# Mutating a minibinder against a cupin

The target was a cupin from unclassified Opitutaceae.

Target sequence: MPQSSYTLPEDHTAFLARKIHDDRRLECIVALVGPGGGRIADHAHAHDHLIYVIDGSVTVRFDGNDIVVGKDQTLLVPAGTLHAIRNPDHVAAARIVRIEIRG

Starting binder sequence: LKELIDYAENFVRKEQKEHPDIFPFESEEAMENLVLMLVQAMMNGGYDKEQFVNLFKSFTKVEKFSKKDKKIIENLYDELKKAVKEYKKKNR

Predicted complex (target, then binder):
Amino acid sequence: MPQSSYTLPEDHTAFLARKIHDDRRLECIVALVGPGGGRIADHAHAHDHLIYVIDGSVTVRFDGNDIVVGKDQTLLVPAGTLHAIRNPDHVAAARIVRIEIRG
Amino acid sequence: LKELIDYAENFVRKEQKEHPDIFPFESEEAMENLVLMLVQAMMNGGYDKEQFVNLFKSFTKVEKFSKKDKKIIENLYDELKKAVKEYKKKNR
């Protein structure tokens, strides 16, 4: 029976996530971000995380500033930093990897 | 939310039977991913029709839909918008 390997995380719109690795040292998620999609409200994590963009682009809002992360680029978001990942494009979807670094 | 996902999936499958070449998905999973994203988007902030159509482009190999095919997608938008509204009323 076919079914999606992606899930619908809370507090997101047009954002599918698939956990591909999870242990005590790190978590790795692949996400599909539709046009205009992403996290609805700013959020902080207890750990550092790295964002890598596979395709398309996203913006990451840091303390009222928007940082563009494009294809094959990365951005490290420090623990405790309020942020939101959004895809501002009206047409193109984005694909990203998010790696949470725990220890 | 299962109800809305099933509703949207059934709508897409019905249109595929009537218009076999409209949605050339790579797999059942690709179609399911589109359905999940459409429902989430309509529930959580609403896509407009253009964004809705563009999401279909992201999940199929179609670069430009014919007027007829675009109209079918726009009809799905209208029906899903109604279904989301009814769902929210029932789950107040």

All structures and binding outcomes described here were predicted by computation, not measured.

## 1. Glutamate 28 to leucine

Mutating the binder's glutamate 28 to leucine left predicted binding about the same. Neither side chain at this helix 2 position made a lasting contact with the target, which may explain why removing the charge mattered little. Some nearby contacts shifted, but the starting design remained the running best.

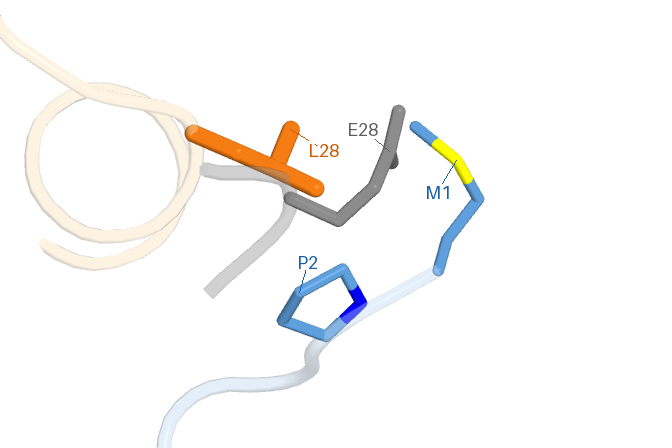
Glutamate 28 to leucine, with the old side chain in gray, the new one in orange, and target Met1 and Pro2 in blue. Here and below, any dashes link polar atoms that lie close in one sampled model; only those that persist from model to model count as bonds in the text.

## 2. Leucine 36 to glutamate

Changing leucine 36 to glutamate gave a poorer predicted binder. Leu36, on binder helix 2, had rested against target Leu8 and Leu16, whereas the variant could not be placed reliably. Burying a carboxylate among leucines costs it its water and offers no polar partner, a likely reason for the loss.

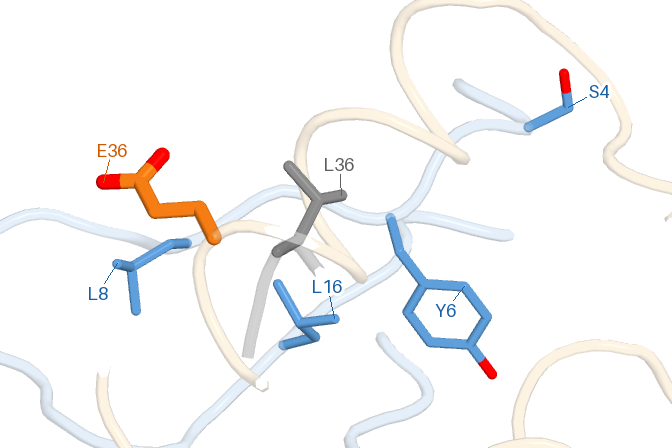
Leucine 36 to glutamate, with target Ser4, Tyr6, Leu8 and Leu16.

## 3. Methionine 37 to glutamine, glutamine 51 to asparagine

Together, methionine 37 to glutamine and glutamine 51 to asparagine were predicted to impair binding severely. On binder helix 2, Met37 had nestled among target Ala14, Leu16, Leu32 and Gly34, while Gln51 on helix 3 had only grazed the target. No dependable bound structure emerged. A polar amide in methionine's greasy site was the likelier cause, though neither mutation was tested alone.

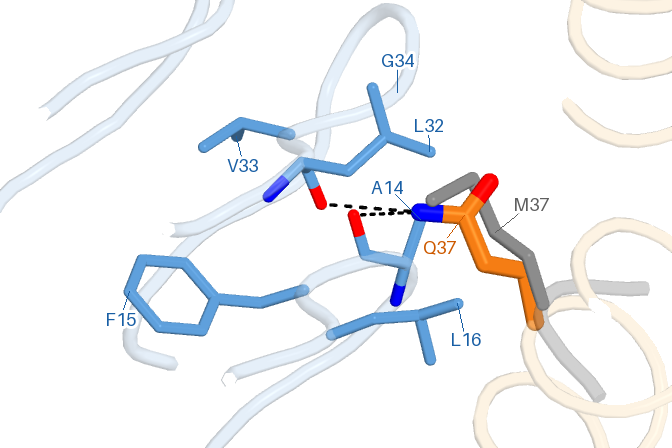
Methionine 37 to glutamine, with target Ala14, Leu16, Leu32 and Gly34.

## 4. Glutamate 29 to arginine, glutamine 51 to arginine

The variant combining glutamate 29 to arginine with glutamine 51 to arginine came out behind in the prediction. Glu29, on binder helix 2, had touched target Ser4 and hydrogen-bonded to both the backbone and side chain of Ser5. Arginine cannot replace a carboxylate as a hydrogen-bond acceptor, which may have mattered, but the uncertain docking and the second mutation left the cause open.

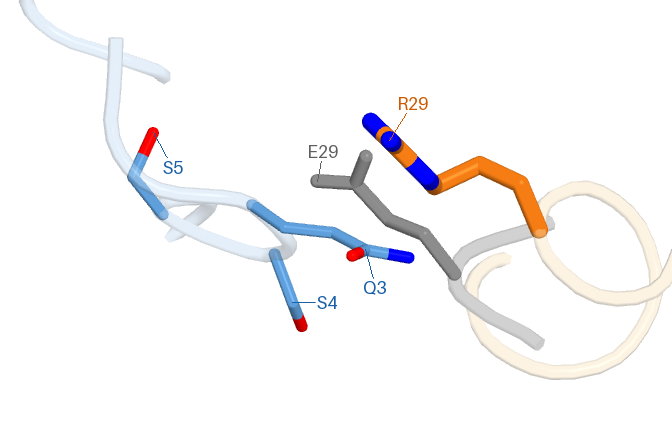
Glutamate 29 to arginine, with target Gln3, Ser4 and Ser5.

## 5. Phenylalanine 56 to valine

Predicted binding was stronger after mutating phenylalanine 56 to valine, and this variant became the running best. Neither residue, on helix 3, engaged the target steadily. In the binder's loop, however, the Gly45 backbone gained a hydrogen bond to target Thr13, and Tyr47 traded packing against target Ala14 and Pro35 for hydrogen bonds to the backbone of Gly36 and Gly37. The smaller side chain may have acted indirectly, letting the binder settle differently.

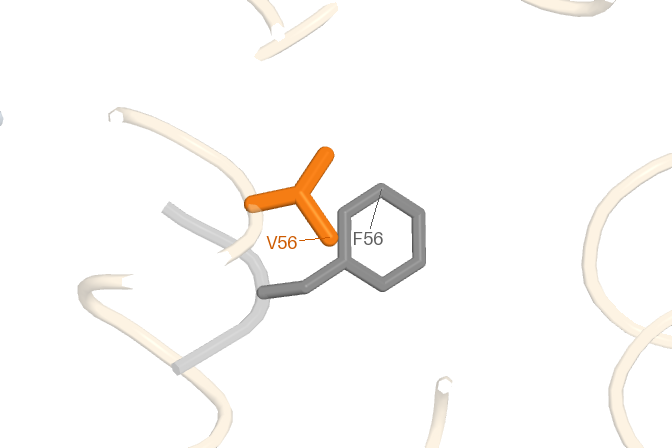
Phenylalanine 56 to valine, with no target residue near enough to draw.

## 6. Arginine 13 to glycine, asparagine 44 to histidine

With arginine 13 to glycine and asparagine 44 to histidine, the design was far less likely to bind, by the model. Binder Arg13 had leaned on target Met1, and binder Asn44 had hydrogen-bonded to the backbone of target His12 while touching Thr13 and Ile40. The variant's placement was unresolved. Histidine may have fitted poorly where the small amide sat, or glycine may have loosened helix 1.

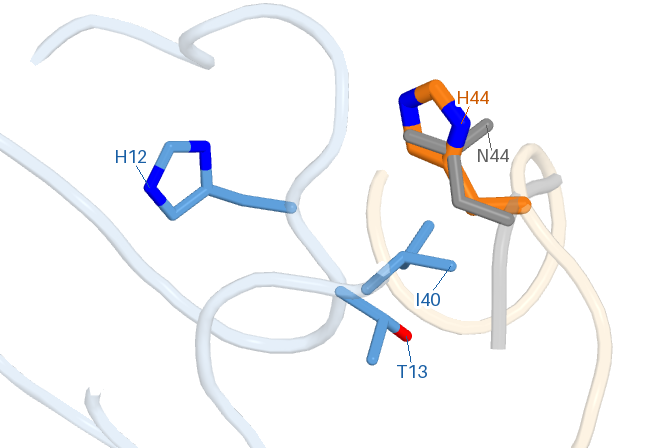
Asparagine 44 to histidine, with target His12, Thr13 and Ile40.

## 7. Methionine 37 to leucine

The mutation of methionine 37 to leucine was predicted to impair binding. Leucine kept contact with target Ala14 and Leu16 and added Phe15, but no longer reached Leu32 or Gly34. Binder Phe59 picked up those residues without making good the loss. Hydrophobicity alone thus seemed insufficient: methionine's long, unbranched chain probably spanned this patch better.

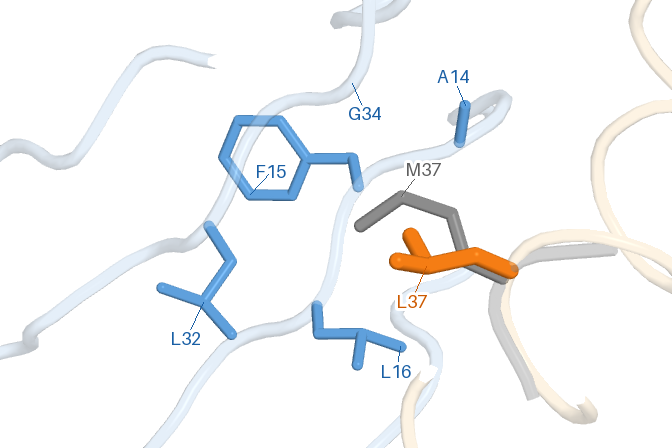
Methionine 37 to leucine, with target Ala14, Phe15, Leu16, Leu32 and Gly34.

## 8. Asparagine 10 to lysine, glycine 46 to aspartate

Pairing asparagine 10 to lysine with glycine 46 to aspartate made no clear difference to predicted binding. Position 10 on helix 1 and position 46 in the loop lacked persistent target contacts both before and after, so the new charges presumably stayed in water. Neither was kept from this variant.

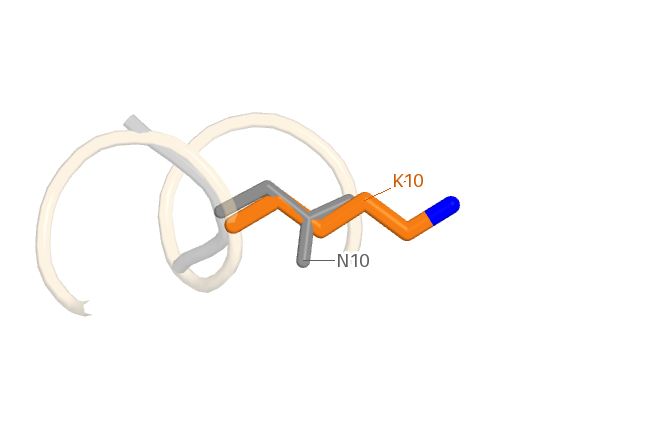
Asparagine 10 to lysine, with no target residue within drawing range.

## 9. Glutamate 32 to tryptophan, asparagine 33 to valine

A much poorer predicted binder resulted from glutamate 32 to tryptophan plus asparagine 33 to valine. On binder helix 2, Glu32 had touched target Ser4, and Asn33 had hydrogen-bonded to that serine and contacted Leu16. Tryptophan instead lay against target Pro2 and Gln3, and valine against Tyr6 and Leu32. Binder Glu29 also lost its hold on target Ser4 and Ser5. The new packing apparently could not repay the loss of hydrogen bonds to these serines.

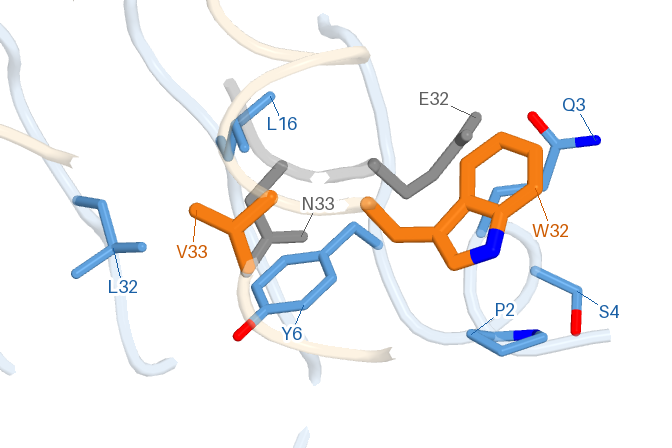
Glutamate 32 to tryptophan and asparagine 33 to valine, with target Pro2, Gln3, Ser4, Tyr6, Leu16 and Leu32.

## 10. Alanine 41 to lysine

Changing alanine 41 to lysine made predicted binding far weaker. Ala41, on binder helix 2, had only brushed target Thr13 and Ala14, and the variant found no convincing bound arrangement. A light contact need not mean ample room: a long, charged side chain probably could not be accommodated there.

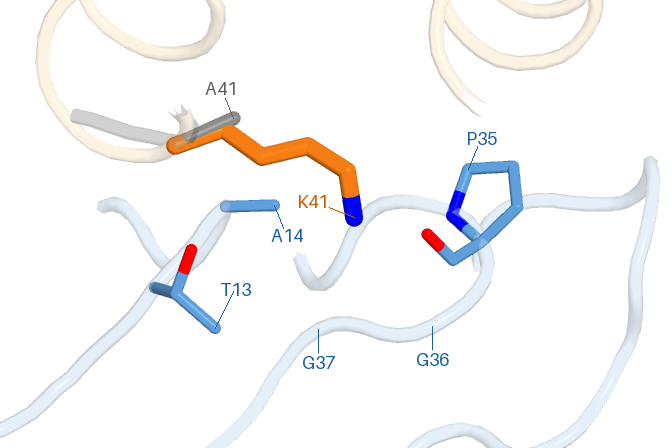
Alanine 41 to lysine, superimposed on the earlier design's pose, with target Thr13, Ala14, Pro35, Gly36 and Gly37.

## 11. Serine 58 to alanine

The serine 58 to alanine variant came out level with the running best in the prediction and was not kept. Both side chains, on binder helix 3, met target Pro35, suggesting that the hydroxyl contributed little to this contact.

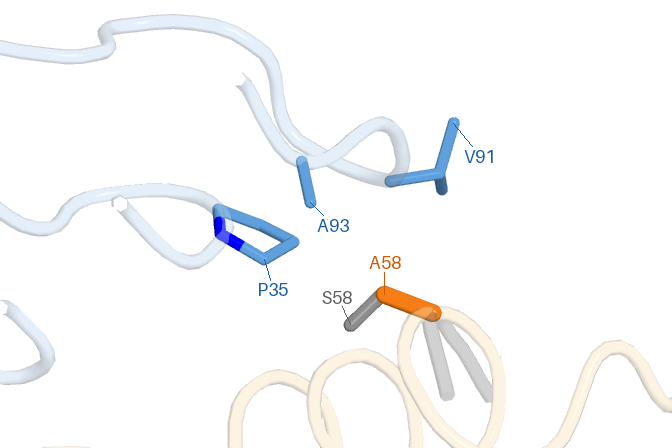
Serine 58 to alanine, with target Pro35, Val91 and Ala93.

## 12. Lysine 2 to glutamine, methionine 31 to lysine, glycine 46 to aspartate

Predicted binding was essentially unchanged by lysine 2 to glutamine, methionine 31 to lysine and glycine 46 to aspartate. These positions, in helix 1, helix 2 and the loop, had no stable target contacts in either design, consistent with their tolerance. The running best stood.

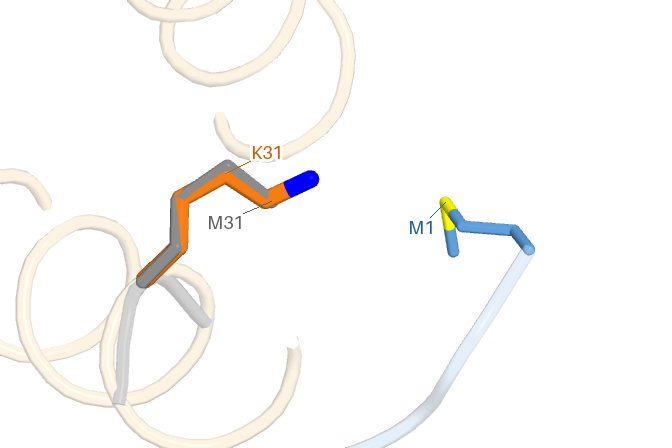
Methionine 31 to lysine, with target Met1.

## 13. Leucine 55 to phenylalanine

Mutating leucine 55 to phenylalanine put the design far behind in the prediction. Leu55, on binder helix 3, had fitted against target Ala14 and Gly34, and no trustworthy complex was obtained with phenylalanine. Such small target residues allow a close approach, which a rigid aromatic ring may have obstructed.

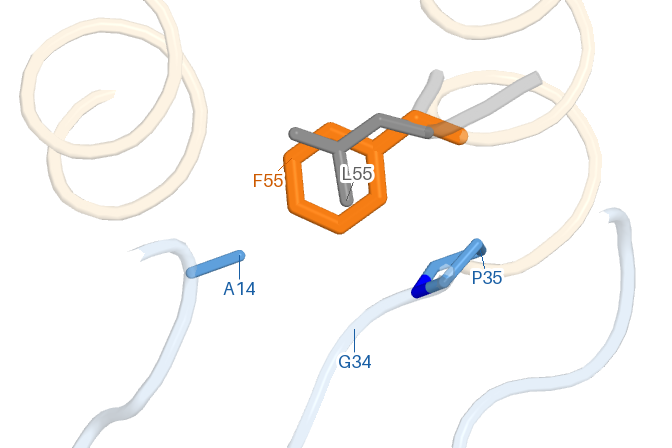
Leucine 55 to phenylalanine, with target Ala14, Gly34 and Pro35.

## 14. Arginine 13 to lysine, glutamate 28 to aspartate, alanine 41 to proline

The combination of arginine 13 to lysine, glutamate 28 to aspartate and alanine 41 to proline was predicted to impair binding greatly. In the running best, Arg13 touched target Met1, Glu28 touched target Pro2, and Ala41 lay near target Thr13 and Ala14. The variant's own contacts could not be established. The first two mutations preserved charge, so suspicion fell on proline, which lacks a backbone NH and could have distorted helix 2, although its effect was not isolated.

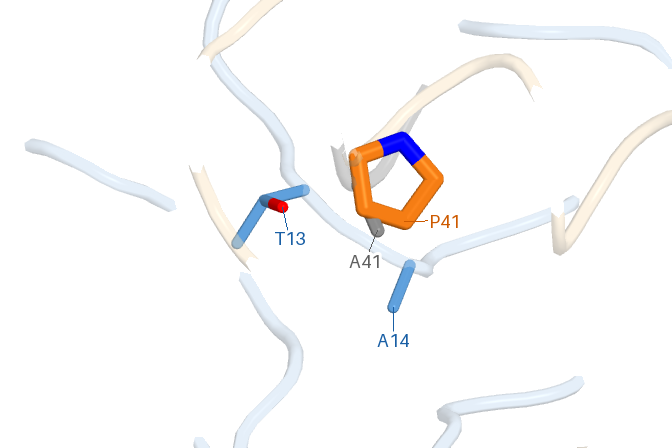
Alanine 41 to proline, with target Thr13 and Ala14.

## 15. Glutamate 9 to asparagine, arginine 13 to leucine

By the model, glutamate 9 to asparagine with arginine 13 to leucine made the design less likely to bind. Both original helix 1 residues had contacted target Met1, and neither replacement did so consistently. Binder Glu29 also let go of target Ser4 and Ser5. The shorter side chains may have left the target's N-terminal stretch less well supported.

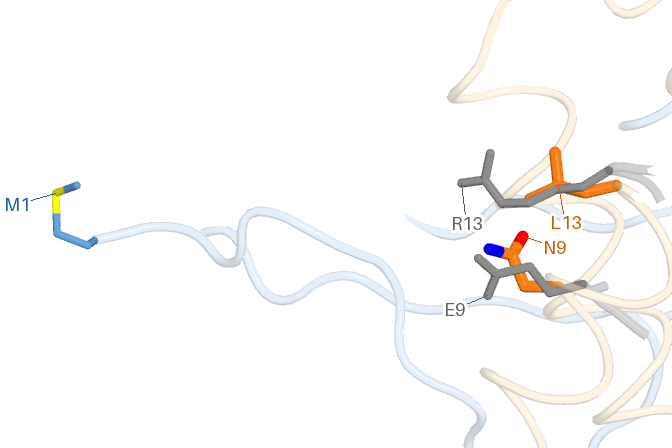
Glutamate 9 to asparagine and arginine 13 to leucine, with target Met1.

## 16. Glutamate 9 to leucine, glycine 45 to serine, tyrosine 47 to valine

Predicted binding was much weaker with glutamate 9 to leucine, glycine 45 to serine and tyrosine 47 to valine. Binder Glu9 had touched target Met1, while in the binder's loop Gly45 had hydrogen-bonded to target Thr13, and Tyr47 to the target backbone from Pro35 to Gly37. The variant had no well-defined position on the target. Valine lacks tyrosine's reach and hydroxyl, and serine restricts a loop more than glycine does, so several causes were plausible.

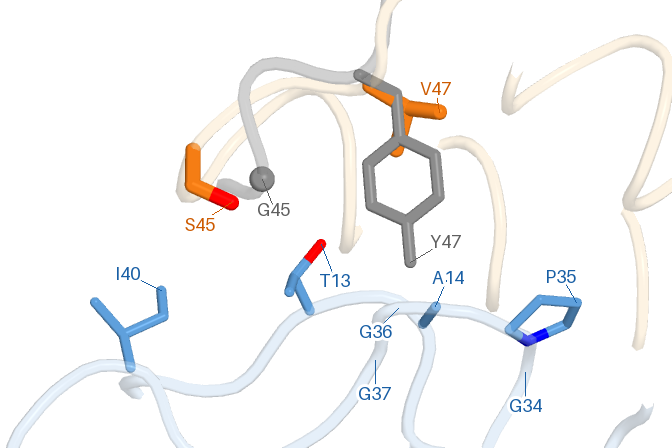
Glycine 45 to serine and tyrosine 47 to valine, overlaid on the earlier design's pose, with target Thr13, Ala14, Pro35, Gly36 and Gly37.

## 17. Proline 24 to lysine, alanine 41 to valine, glycine 46 to aspartate

Proline 24 to lysine, alanine 41 to valine and glycine 46 to aspartate together gave a far better predicted binder, which became the running best. Val41 sat against target Ala14, which alanine had only skimmed, and Asp46 touched and hydrogen-bonded to target Thr13. Lys24, in a loop, made no regular target contact. Elsewhere, binder Lys2 and Ile5 gained contacts at the target's N-terminus, while binder Glu29 and Met37 gave up some of theirs.

Valine plausibly filled a small space without lysine's length and charge or proline's backbone strain. Asp46 had appeared in variants 8 and 12 without contact or benefit, so its new bond seemed to depend on the accompanying mutations. No single mutation could be credited.

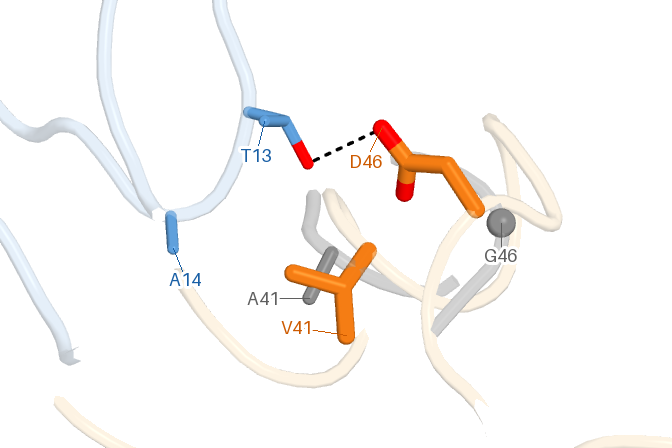
Alanine 41 to valine and glycine 46 to aspartate, with target Thr13 and Ala14.

## 18. Isoleucine 5 to leucine, leucine 55 to methionine

The variant carrying isoleucine 5 to leucine and leucine 55 to methionine fell far behind in the prediction. Leu5 on helix 1 preserved the contacts with target Met1 and Pro2. Met55 pressed on target Pro35, whereas leucine had by now only lightly met Gly34 and Pro35. Binder Asn44 lost its bond to the target His12 backbone, and binder Asp46 its packing against target Thr13. Methionine may have displaced that region, but the contacts did not fully explain so large a drop.

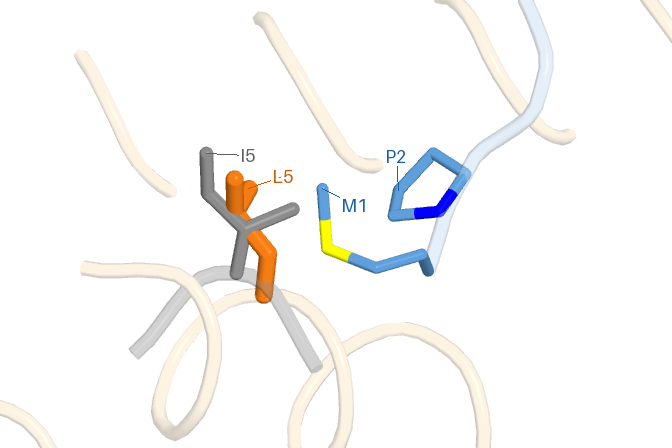
Isoleucine 5 to leucine, with target Met1 and Pro2.

## 19. Glutamate 9 to tyrosine, glutamate 32 to serine

Glutamate 9 to tyrosine and glutamate 32 to serine were jointly predicted to improve binding, and both entered the running best. Tyr9 gave up glutamate's hydrogen bond to the target Met1 backbone but lay against both Met1 and Pro2, nonpolar partners suited to an aromatic ring. Ser32 retained the contacts with target Pro2 and Gln3, including the bond to the Gln3 backbone. Binder Glu29 regained its bond to the target Ser5 backbone, and binder Met37 reached target Val33 and Gly34. Either mutation could have driven the gain.

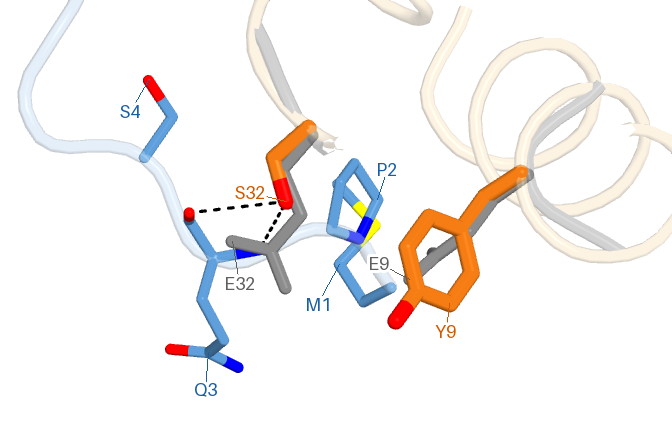
Glutamate 9 to tyrosine and glutamate 32 to serine, with target Met1, Pro2, Gln3 and Ser4.

## The final design and the target's preferences

Variant 19 was the best overall, a far better predicted binder than the start, with a confidently modelled interface. It carried the new residues Tyr9, Lys24, Ser32, Val41, Asp46 and Val56.

Final binder sequence: LKELIDYAYNFVRKEQKEHPDIFKFESEEAMSNLVLMLVQVMMNGDYDKEQFVNLVKSFTKVEKFSKKDKKIIENLYDELKKAVKEYKKKNR

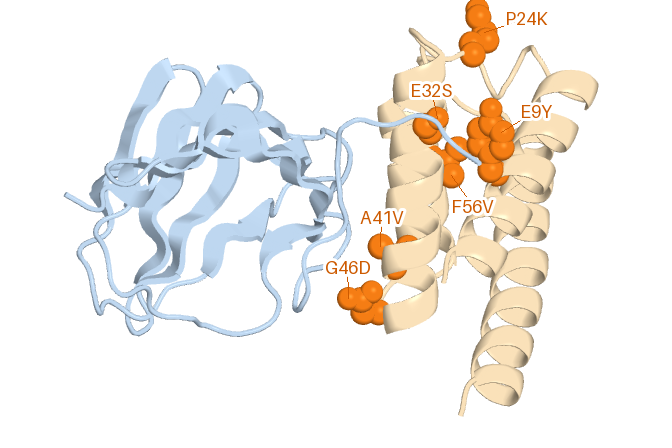
The final complex, with the target in pale blue, the binder in pale orange, and side chains that differ from the start as orange spheres.

The predictions favored a nonpolar center on binder helix 2: leucine at 36 against target Leu8 and Leu16, methionine at 37 reaching from target Ala14 to Leu32, and a compact side chain such as valine at 41 over target Ala14.

Around that center they favored hydrogen-bonding side chains. Binder Glu29, Ser32 and Asn33 held target Gln3 to Ser5, binder Gln40 (never mutated), Asn44 and Asp46 held target His12 to Phe15, and binder Tyr47 reached the target backbone at Pro35 to Gly37. On helix 1, Ile5 and Tyr9 offered nonpolar surface to target Met1 and Pro2. Away from the interface, valine was preferred to phenylalanine at binder position 56.

The clearest things to avoid in the binder, by these predictions, were a charged side chain at 36 or 41, a shorter branched one at 37, and an aromatic ring at 55. Combined mutations also argued, less directly, against a polar residue at 37, proline at 41, methionine at 55, and replacing the hydrogen-bonding residues at 29, 33, 44 and 47.